Target, a helix-turn-helix DNA binding domain protein from unclassified Caudoviricetes: MNDEVRVPVAPYCDYCNREAFYRVKLTSDCDSWANLCGLHYRTIKNAQWRPFKRIIVLNEDGTDKIRMDPDYDL

Starting antibody Fv (heavy H: and light L:, each numbered sequentially; target residues take no prefix): VH: QVQLQQPGAELVKPGASVKLSCKASGYTYDNYLMNWVKQRPGQGLEWIGNVFPAAGEINYNEKFKNKATLTVDTSSSTAYMQLSSLTSDDSAFYYCVRYEPPFSWYWGQGTLVTVSA VL: EIVMTQAAPSVPVTPGESVSISCRSSKSLSKSYDDNKLNWFLQRPGQSPQLLIYRASNRYSGVPDRFSGSGSETAFTLRTSRVEAEDVGVYYCMQNFQGPRTFGSGTKLELK

The predicted pose of the binder on its target:
Amino acid sequence: MNDEVRVPVAPYCDYCNREAFYRVKLTSDCDSWANLCGLHYRTIKNAQWRPFKRIIVLNEDGTDKIRMDPDYDL
Amino acid sequence: QVQLQQPGAELVKPGASVKLSCKASGYTYDNYLMNWVKQRPGQGLEWIGNVFPAAGEINYNEKFKNKATLTVDTSSSTAYMQLSSLTSDDSAFYYCVRYEPPFSWYWGQGTLVTVSA
Amino acid sequence: EIVMTQAAPSVPVTPGESVSISCRSSKSLSKSYDDNKLNWFLQRPGQSPQLLIYRASNRYSGVPDRFSGSGSETAFTLRTSRVEAEDVGVYYCMQNFQGPRTFGSGTKLELK
């Protein structure tokens, strides 16, 4: 099931130092969720076929921060 | 589950180059990063760089960018590090270290490179 | 680059003692909530390093529960209770927060 996760600060991608936009379950292990930037989400084979959550960053007032995934068109 | 096989030792002369190998066997997981780490005998650990084959990405520690060249042959599941212009400062153990995000780290047994005149 | 400092180069221990090993980073290793990107490795004599603790406090599969990790941001501690002979070796902290990846200088745990 695809869900959202809300955090006060975007984590770094687990593969690079870019902001993460997705959490993806890379294995069937409990707690095997990786944080992926848009680039690695779209270039790592099988990532888009796995259960994932969108990472939503919150403003201090609790509203959703607008973020643009720079790799959306990849 | 994954096993990393490295040659035990390499004896080389100053000024030469050596190409170290790291063959992965057993379970395979394509979205790994292959790191290389230097350890002088009785000393600490230095990160050299890594390769991310699934994305074609290579990252070097600035200290090693003119010393080491990292490659991967995905068809043979073998990572390589070439060390150039060898000096006695390059005598060390060199480990391949496989990182499978978000938390799995696997070390090869290391290759002892000895640079001797 | 992030400097990792292990102030104690060695710690002599008697079997059965509890011991703590410290590691400090020059920069916070957490960007978001509780994701401290700090690992602890043990290198036993004649062996390559092996993972003990990931993300500061999580015990890797197969690691005895007498090992624990704590700390956050810039200050981290590895503790082992009831030290056994197999715990002898050099303990390294390593940051996986940003490139270049860096290690502490190591703390050797040795029997008295």

All structures and binding effects described here are computed, not measured.

Round 1 tries L:Ser32Met/L:Lys37Asn/L:Phe97His, which is predicted to weaken binding. In the starting design, L:Ser32 hydrogen-bonds to the backbone of target Val9 and rests on Pro11, L:Lys37 forms a salt bridge with Asp14, and L:Phe97 lies against Tyr12. The variant cannot be placed reliably, but losing the positive charge opposite Asp14 is one plausible cost. The starting design remains the template.

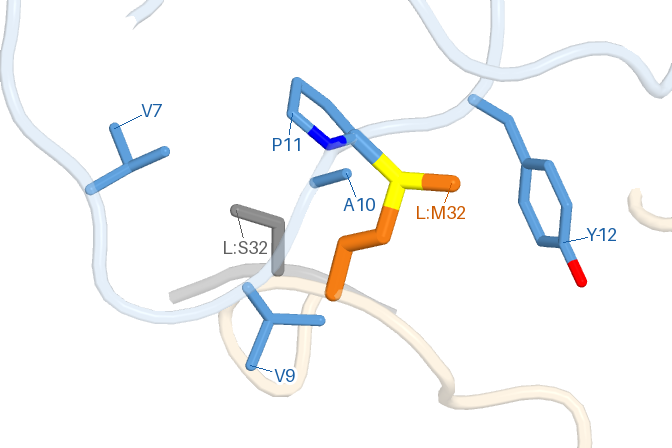
L:Ser32Met near target Val9, Ala10 and Pro11, with the old side chain gray, the new one orange and target residues blue. The close-ups each come from a single predicted structure, whose polar contacts are dashed; the text goes by what most predictions agree on, which may be fewer bonds.

In round 2, L:Lys31Met/L:Asp35Thr comes out behind in the prediction. L:Lys31 lies along Pro11 and Tyr12 and hydrogen-bonds to the Ala10 backbone, a bond that a methionine side chain cannot donate. That loss may outweigh any relief from removing the L:Asp35 charge near Asp14, though there is no dependable model of the new complex.

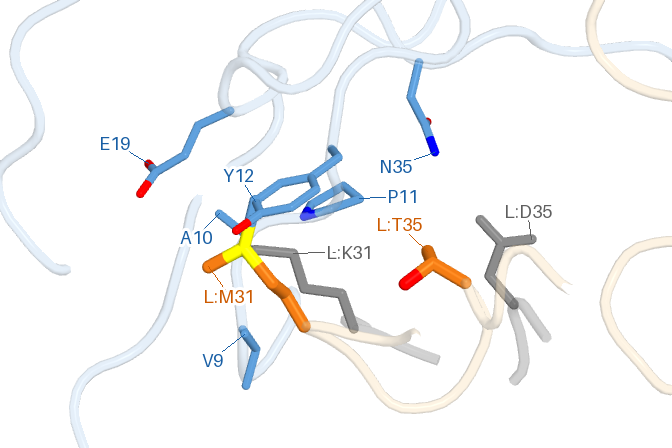
L:Lys31Met/L:Asp35Thr with target Ala10, Pro11, Tyr12 and Asn35.

Round 3, H:Ala54Pro/L:Tyr33Phe, is predicted to strengthen binding. L:Tyr33 touches Val7 and hydrogen-bonds to Arg23; without the hydroxyl, the ring settles among target Val5, Val7, Pro11, Arg23, Asn35 and Ile55. Nearby, L:Asp35 gains a salt bridge with Arg23 and a hydrogen bond to target Asn35. H:Pro54, like the alanine, only grazes Thr43. The rearranged light-chain contacts may help, but neither change is tested alone. Both enter the template.

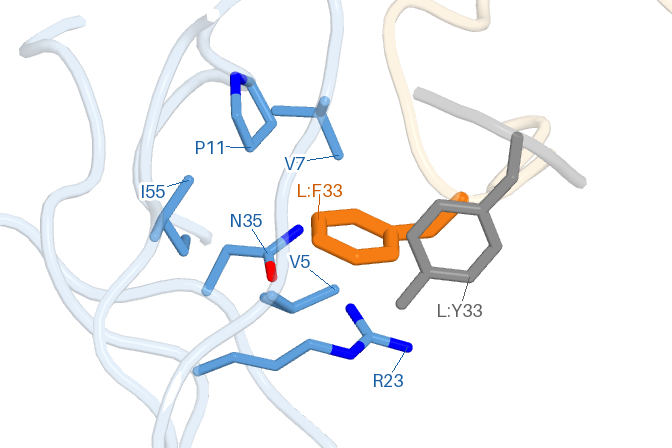
L:Tyr33Phe among target Val5, Val7, Pro11 and Arg23, with the old binder laid onto the new pose.

With H:Asn31Phe/H:Leu33Arg/H:Phe103His in round 4, predicted binding is much weaker. H:Asn31 hydrogen-bonds with Tyr15 and the Lys45 backbone, H:Leu33 leans on Tyr15, and H:Phe103 meets target Ser32. No reliable pose emerges. A bulky ring in place of the amide, or a charge beside Tyr15, could each be disruptive.

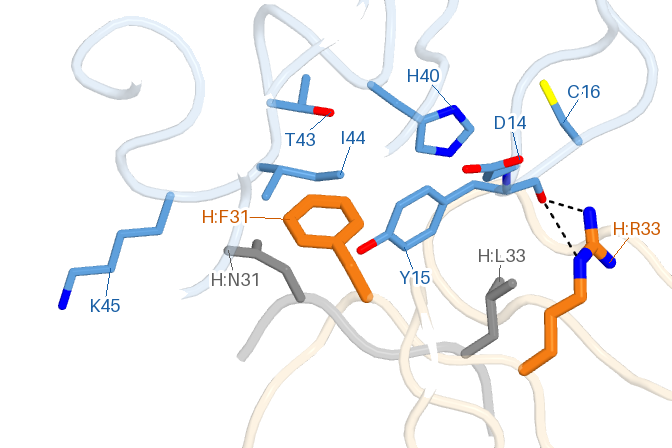
H:Asn31Phe/H:Leu33Arg with target Asp14, Tyr15, Ile44 and Lys45.

Round 5 makes the single change H:Pro101Ser, predicted to be neutral. The proline sits against Tyr15, whereas serine only brushes Tyr15 and Leu26. H:Asn31 and H:Phe52 also lose contacts with Tyr15, but H:Phe52 reaches Thr43, H:Ala55 meets Leu39 and H:Tyr99 bonds to the Asp14 backbone. Gains and losses appear to cancel, and the template keeps its proline.

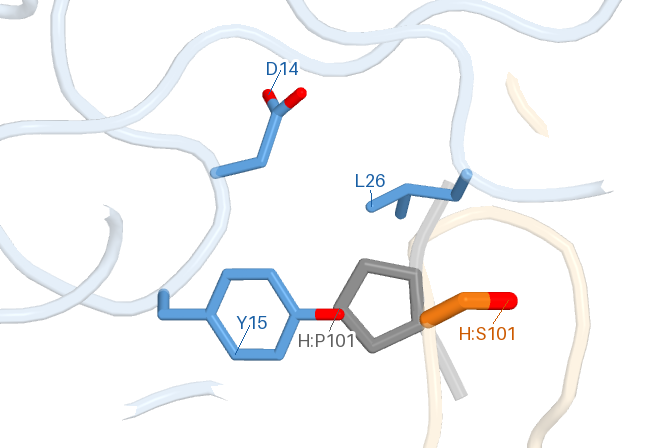
H:Pro101Ser beside target Asp14, Tyr15 and Leu26.

The round 6 variant, H:Asn31Leu/H:Glu57Asp, is predicted to bind more weakly. Leucine keeps the main-chain bond to Tyr15 and the contact with Ile44, but loses the bond to the Lys45 backbone. H:Glu57 pairs with Arg18 and hydrogen-bonds to His40, while the shorter aspartate merely skims Leu39 and His40. Polarity probably matters at the first position and reach at the second.

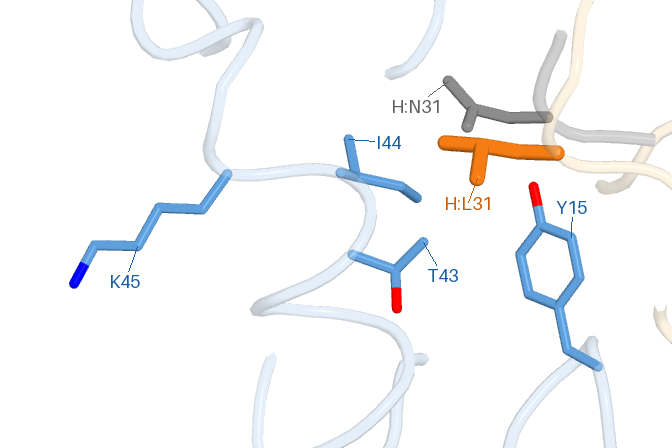
H:Asn31Leu with target Tyr15, Ile44 and Lys45.

In round 7, H:Tyr29Thr/L:Ser32Tyr/L:Asp35Ser is predicted to be deleterious. L:Tyr32 lies on Val7 and Pro8 without the serine's bond to the Val9 backbone, and L:Ser35 gives up the links to target Arg23 and Asn35. H:Tyr29 has little contact to lose. L:Asp34 gains a bond to target Asn35 but comes close to Asp14, where like charges may add a penalty.

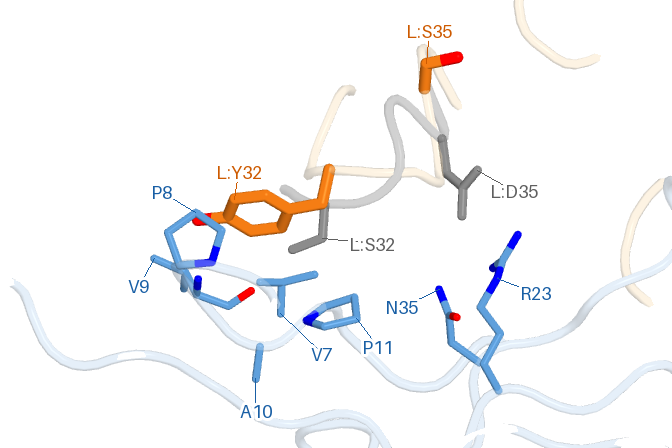
L:Ser32Tyr/L:Asp35Ser with target Val7, Pro8, Val9, Arg23 and Asn35.

Round 8, L:Lys31Arg/L:Lys37Arg, leaves predicted binding about the same. L:Arg31 keeps the Ala10 backbone bond and adds one to Tyr12, though it leaves Pro11, and L:Arg37 preserves the Asp14 salt bridge. L:Asp35 loses its links to target Arg23 and Asn35, which may offset the new bond. The template is unchanged.

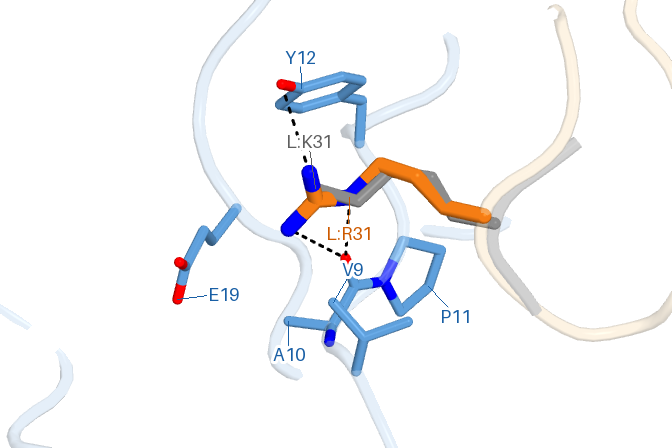
L:Lys31Arg with target Val9, Ala10, Pro11 and Tyr12.

H:Glu57Trp/H:Pro102Val/L:Ser32Leu, in round 9, comes out far behind in the prediction. The changes remove the acid facing Arg18 and His40, the proline lying on target Ser32, Trp33 and Ala34, and the small polar residue bonded to the Val9 backbone. With three patches disturbed and no trustworthy pose, the cost cannot be apportioned.

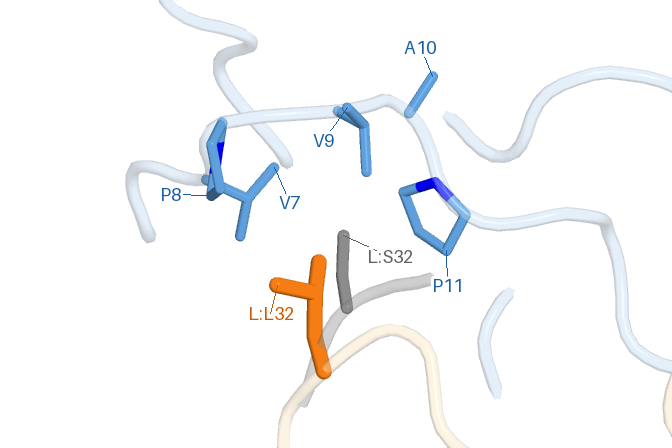
L:Ser32Leu along target Val7 to Pro11.

Round 10 tests L:Lys31Arg alone, and predicted binding is stronger. Arginine retains the lysine's contacts with Val9, Pro11 and Tyr12 and its bond to the Ala10 backbone. It also hydrogen-bonds to Tyr12, plausibly because its guanidinium group can serve more partners. By comparison, L:Lys37Arg seems to cancel this benefit in round 8. L:Arg31 joins the template.

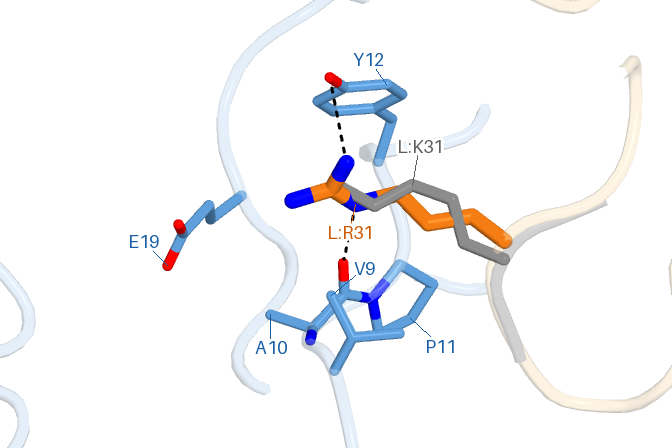
L:Lys31Arg beside target Ala10, Pro11, Tyr12 and Glu19.

In round 11, H:Phe103Tyr/L:Phe33Lys is predicted to be beneficial. The contacts do not readily explain this. L:Lys33 holds none of the ring's contacts, L:Ser32 loses its Val9 bond, and H:Tyr103 stays at the fringe of target Asp29, Asp31 and Ser32. Elsewhere, H:Tyr29 gains a bond to the Leu26 backbone and H:Pro101 meets Asp14. The L:Phe33 ring is apparently dispensable, and both changes are carried forward.

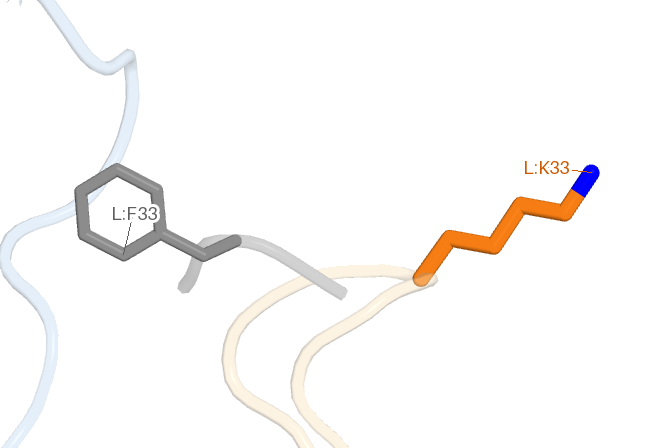
L:Phe33Lys, with the old binder laid onto the new pose and no target residue close enough to draw.

Round 12 introduces H:Phe52Tyr/H:Ala55Ile/H:Glu100Asp, and the design is predicted to bind more tightly. H:Tyr52 keeps a ring against Tyr15 and His40 and adds hydrogen bonds to Thr43 and the Ile44 backbone. H:Ile55 offers Thr43 a larger nonpolar side chain, while neither acid at H:100 makes lasting contact. H:Tyr29 loses its Leu26 bond. The new hydroxyl is a likely contributor, although it is not isolated. All three changes enter the template.

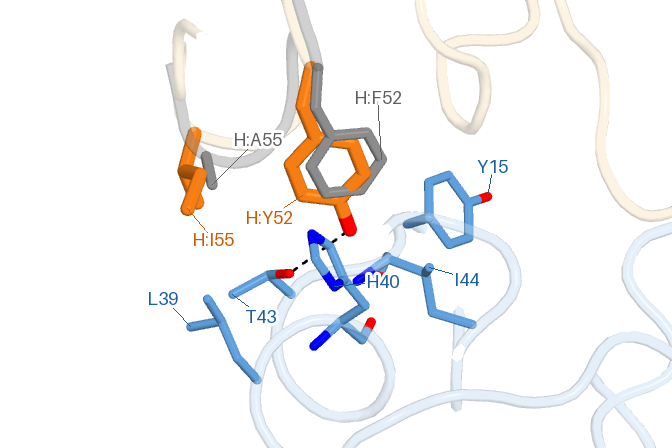
H:Phe52Tyr/H:Ala55Ile with target Tyr15, His40, Thr43 and Ile44.

Round 13, H:Tyr32Leu/H:Leu33Phe/H:Tyr52Asp, is predicted to weaken binding greatly. H:Asp52 engages only His40, giving up Tyr15, Thr43 and Ile44. H:Phe33 still meets Tyr15, but H:Leu32 loses the tyrosine's faint contact there. The binder shifts, and H:Asn31 lets go of Lys45. Removing the ring that bridges Tyr15 and the His40 helix may unseat this region.

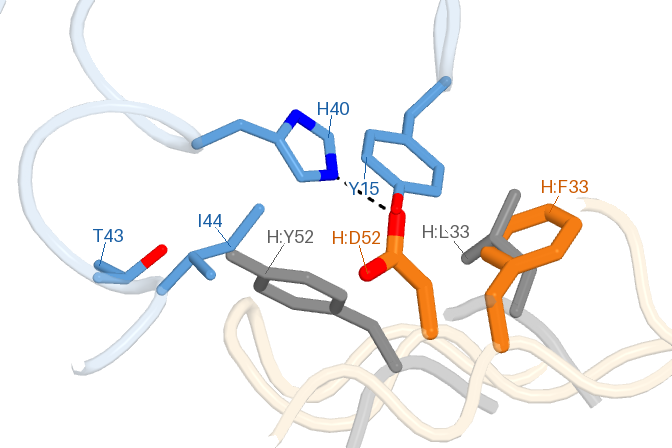
H:Leu33Phe/H:Tyr52Asp with target Tyr15, His40, Thr43 and Ile44.

For H:Glu57Asp/H:Pro102Glu in round 14, predicted binding is far weaker. The complex is too uncertain to read new contacts from. Aspartate may fall short of His40, as in round 6, and glutamate replaces the rigid proline on target Ser32 with a flexible acid near target Asp31.

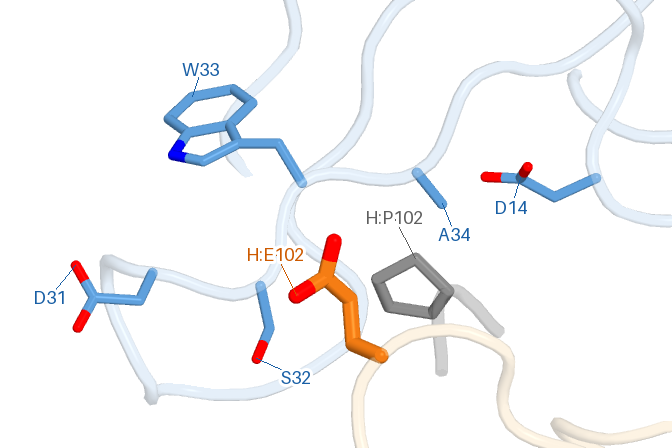
H:Pro102Glu near target Asp31, Ser32 and Trp33, with the variant laid onto the template's pose.

In round 15, H:Asn31His/H:Ile55Phe is predicted to be strongly deleterious. Rings replace both the compact amide that bonds to the Lys45 backbone and the isoleucine resting on Thr43. Crowding along Thr43 to Lys45 is a reasonable guess, though no reliable pose confirms it.

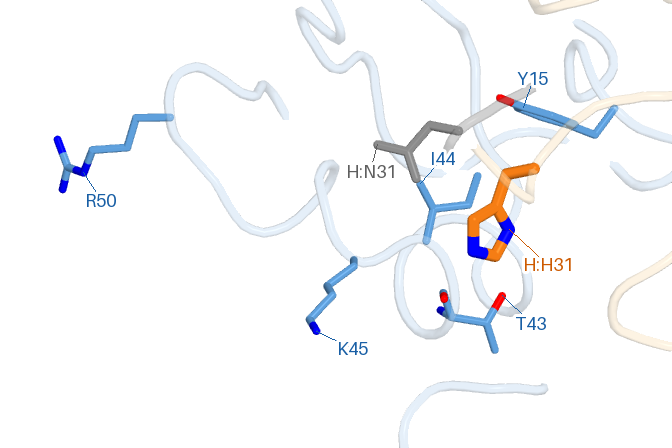
H:Asn31His with target Tyr15, Ile44, Lys45 and Arg50.

The round 16 pair, H:Pro102Phe/L:Arg101His, comes out far behind in the prediction. In the template, H:Pro102 rests on target Ser32 and L:Arg101 scarcely reaches Tyr15. The variant has no well-defined placement, like the others lacking this proline. That suggests the proline shapes CDR-H3, although each of those variants carries other changes.

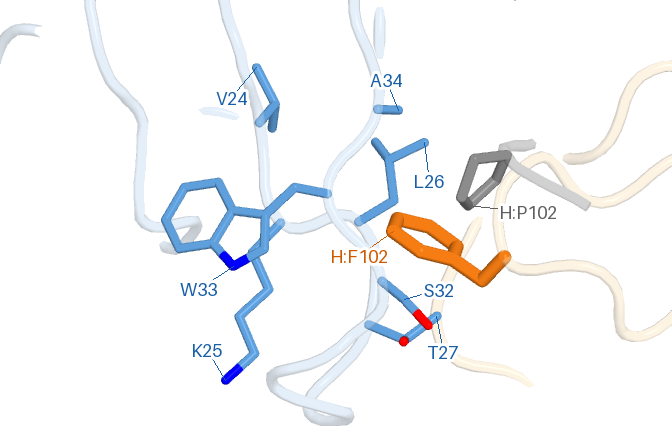
H:Pro102Phe near target Leu26, Ser32 and Trp33, with the variant laid onto the template's pose.

Round 17 brings H:Pro54Lys/H:Pro101Ile/L:Arg31Gly, a design predicted to bind much more weakly. Glycine removes the side chain that lies along Val9 to Tyr12 and by now also forms a salt bridge with Glu19. H:Lys54 would put a positive charge where proline touches Lys45, and H:Ile101 alters a contact with Tyr15. Any of these could matter, and the new arrangement is unresolved.

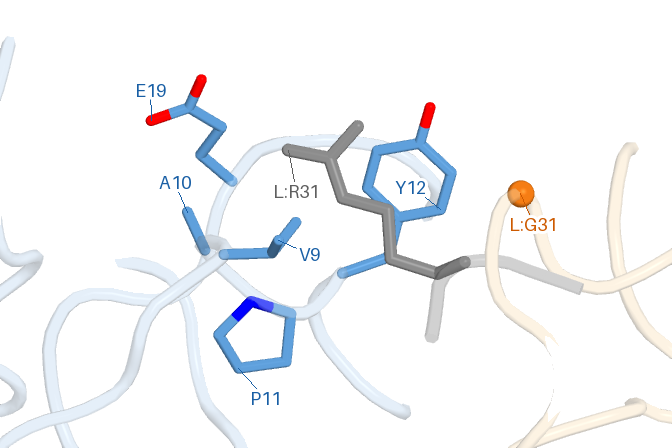
L:Arg31Gly near target Ala10, Tyr12 and Glu19, with the variant laid onto the template's pose.

The best design is the round 12 template, which has a confidently modelled interface and far stronger predicted binding than the start. It carries H:Phe52Tyr/H:Ala54Pro/H:Ala55Ile/H:Glu100Asp/H:Phe103Tyr and L:Lys31Arg/L:Tyr33Lys.

Final sequence: VH: QVQLQQPGAELVKPGASVKLSCKASGYTYDNYLMNWVKQRPGQGLEWIGNVYPPIGEINYNEKFKNKATLTVDTSSSTAYMQLSSLTSDDSAFYYCVRYDPPYSWYWGQGTLVTVSA VL: EIVMTQAAPSVPVTPGESVSISCRSSKSLSRSKDDNKLNWFLQRPGQSPQLLIYRASNRYSGVPDRFSGSGSETAFTLRTSRVEAEDVGVYYCMQNFQGPRTFGSGTKLELK

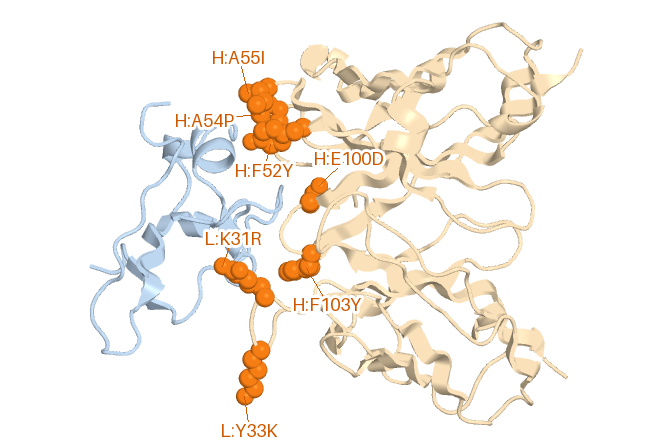
The whole final complex, with the target pale blue, the binder pale orange and side chains that differ from the start as orange spheres.

The predictions favor a binder that holds two neighbouring patches. Around target Tyr15 and His40 to Lys45, they favor a compact amide at H:31, leucine at H:33, a tyrosine at H:52 for both ring contact and hydrogen bonds, and a glutamate at H:57 long enough to reach His40. Nonpolar H:Pro54 and H:Ile55 line the edge, and H:Pro102 sits on target Ser32. Along Val9 to Glu19, they favor positive hydrogen-bond donors, arginine at L:31 and lysine at L:37, with L:Phe97 against Tyr12. There is more freedom at L:33, which needs no ring, and at H:101, which tolerates serine.

Mostly on the evidence of combined changes, the predictions disfavor bulky or nonpolar residues at H:31, aspartate at H:52 or H:57, larger residues at L:32, replacement of H:Pro102, and loss of the positive charges facing Asp14 and Glu19.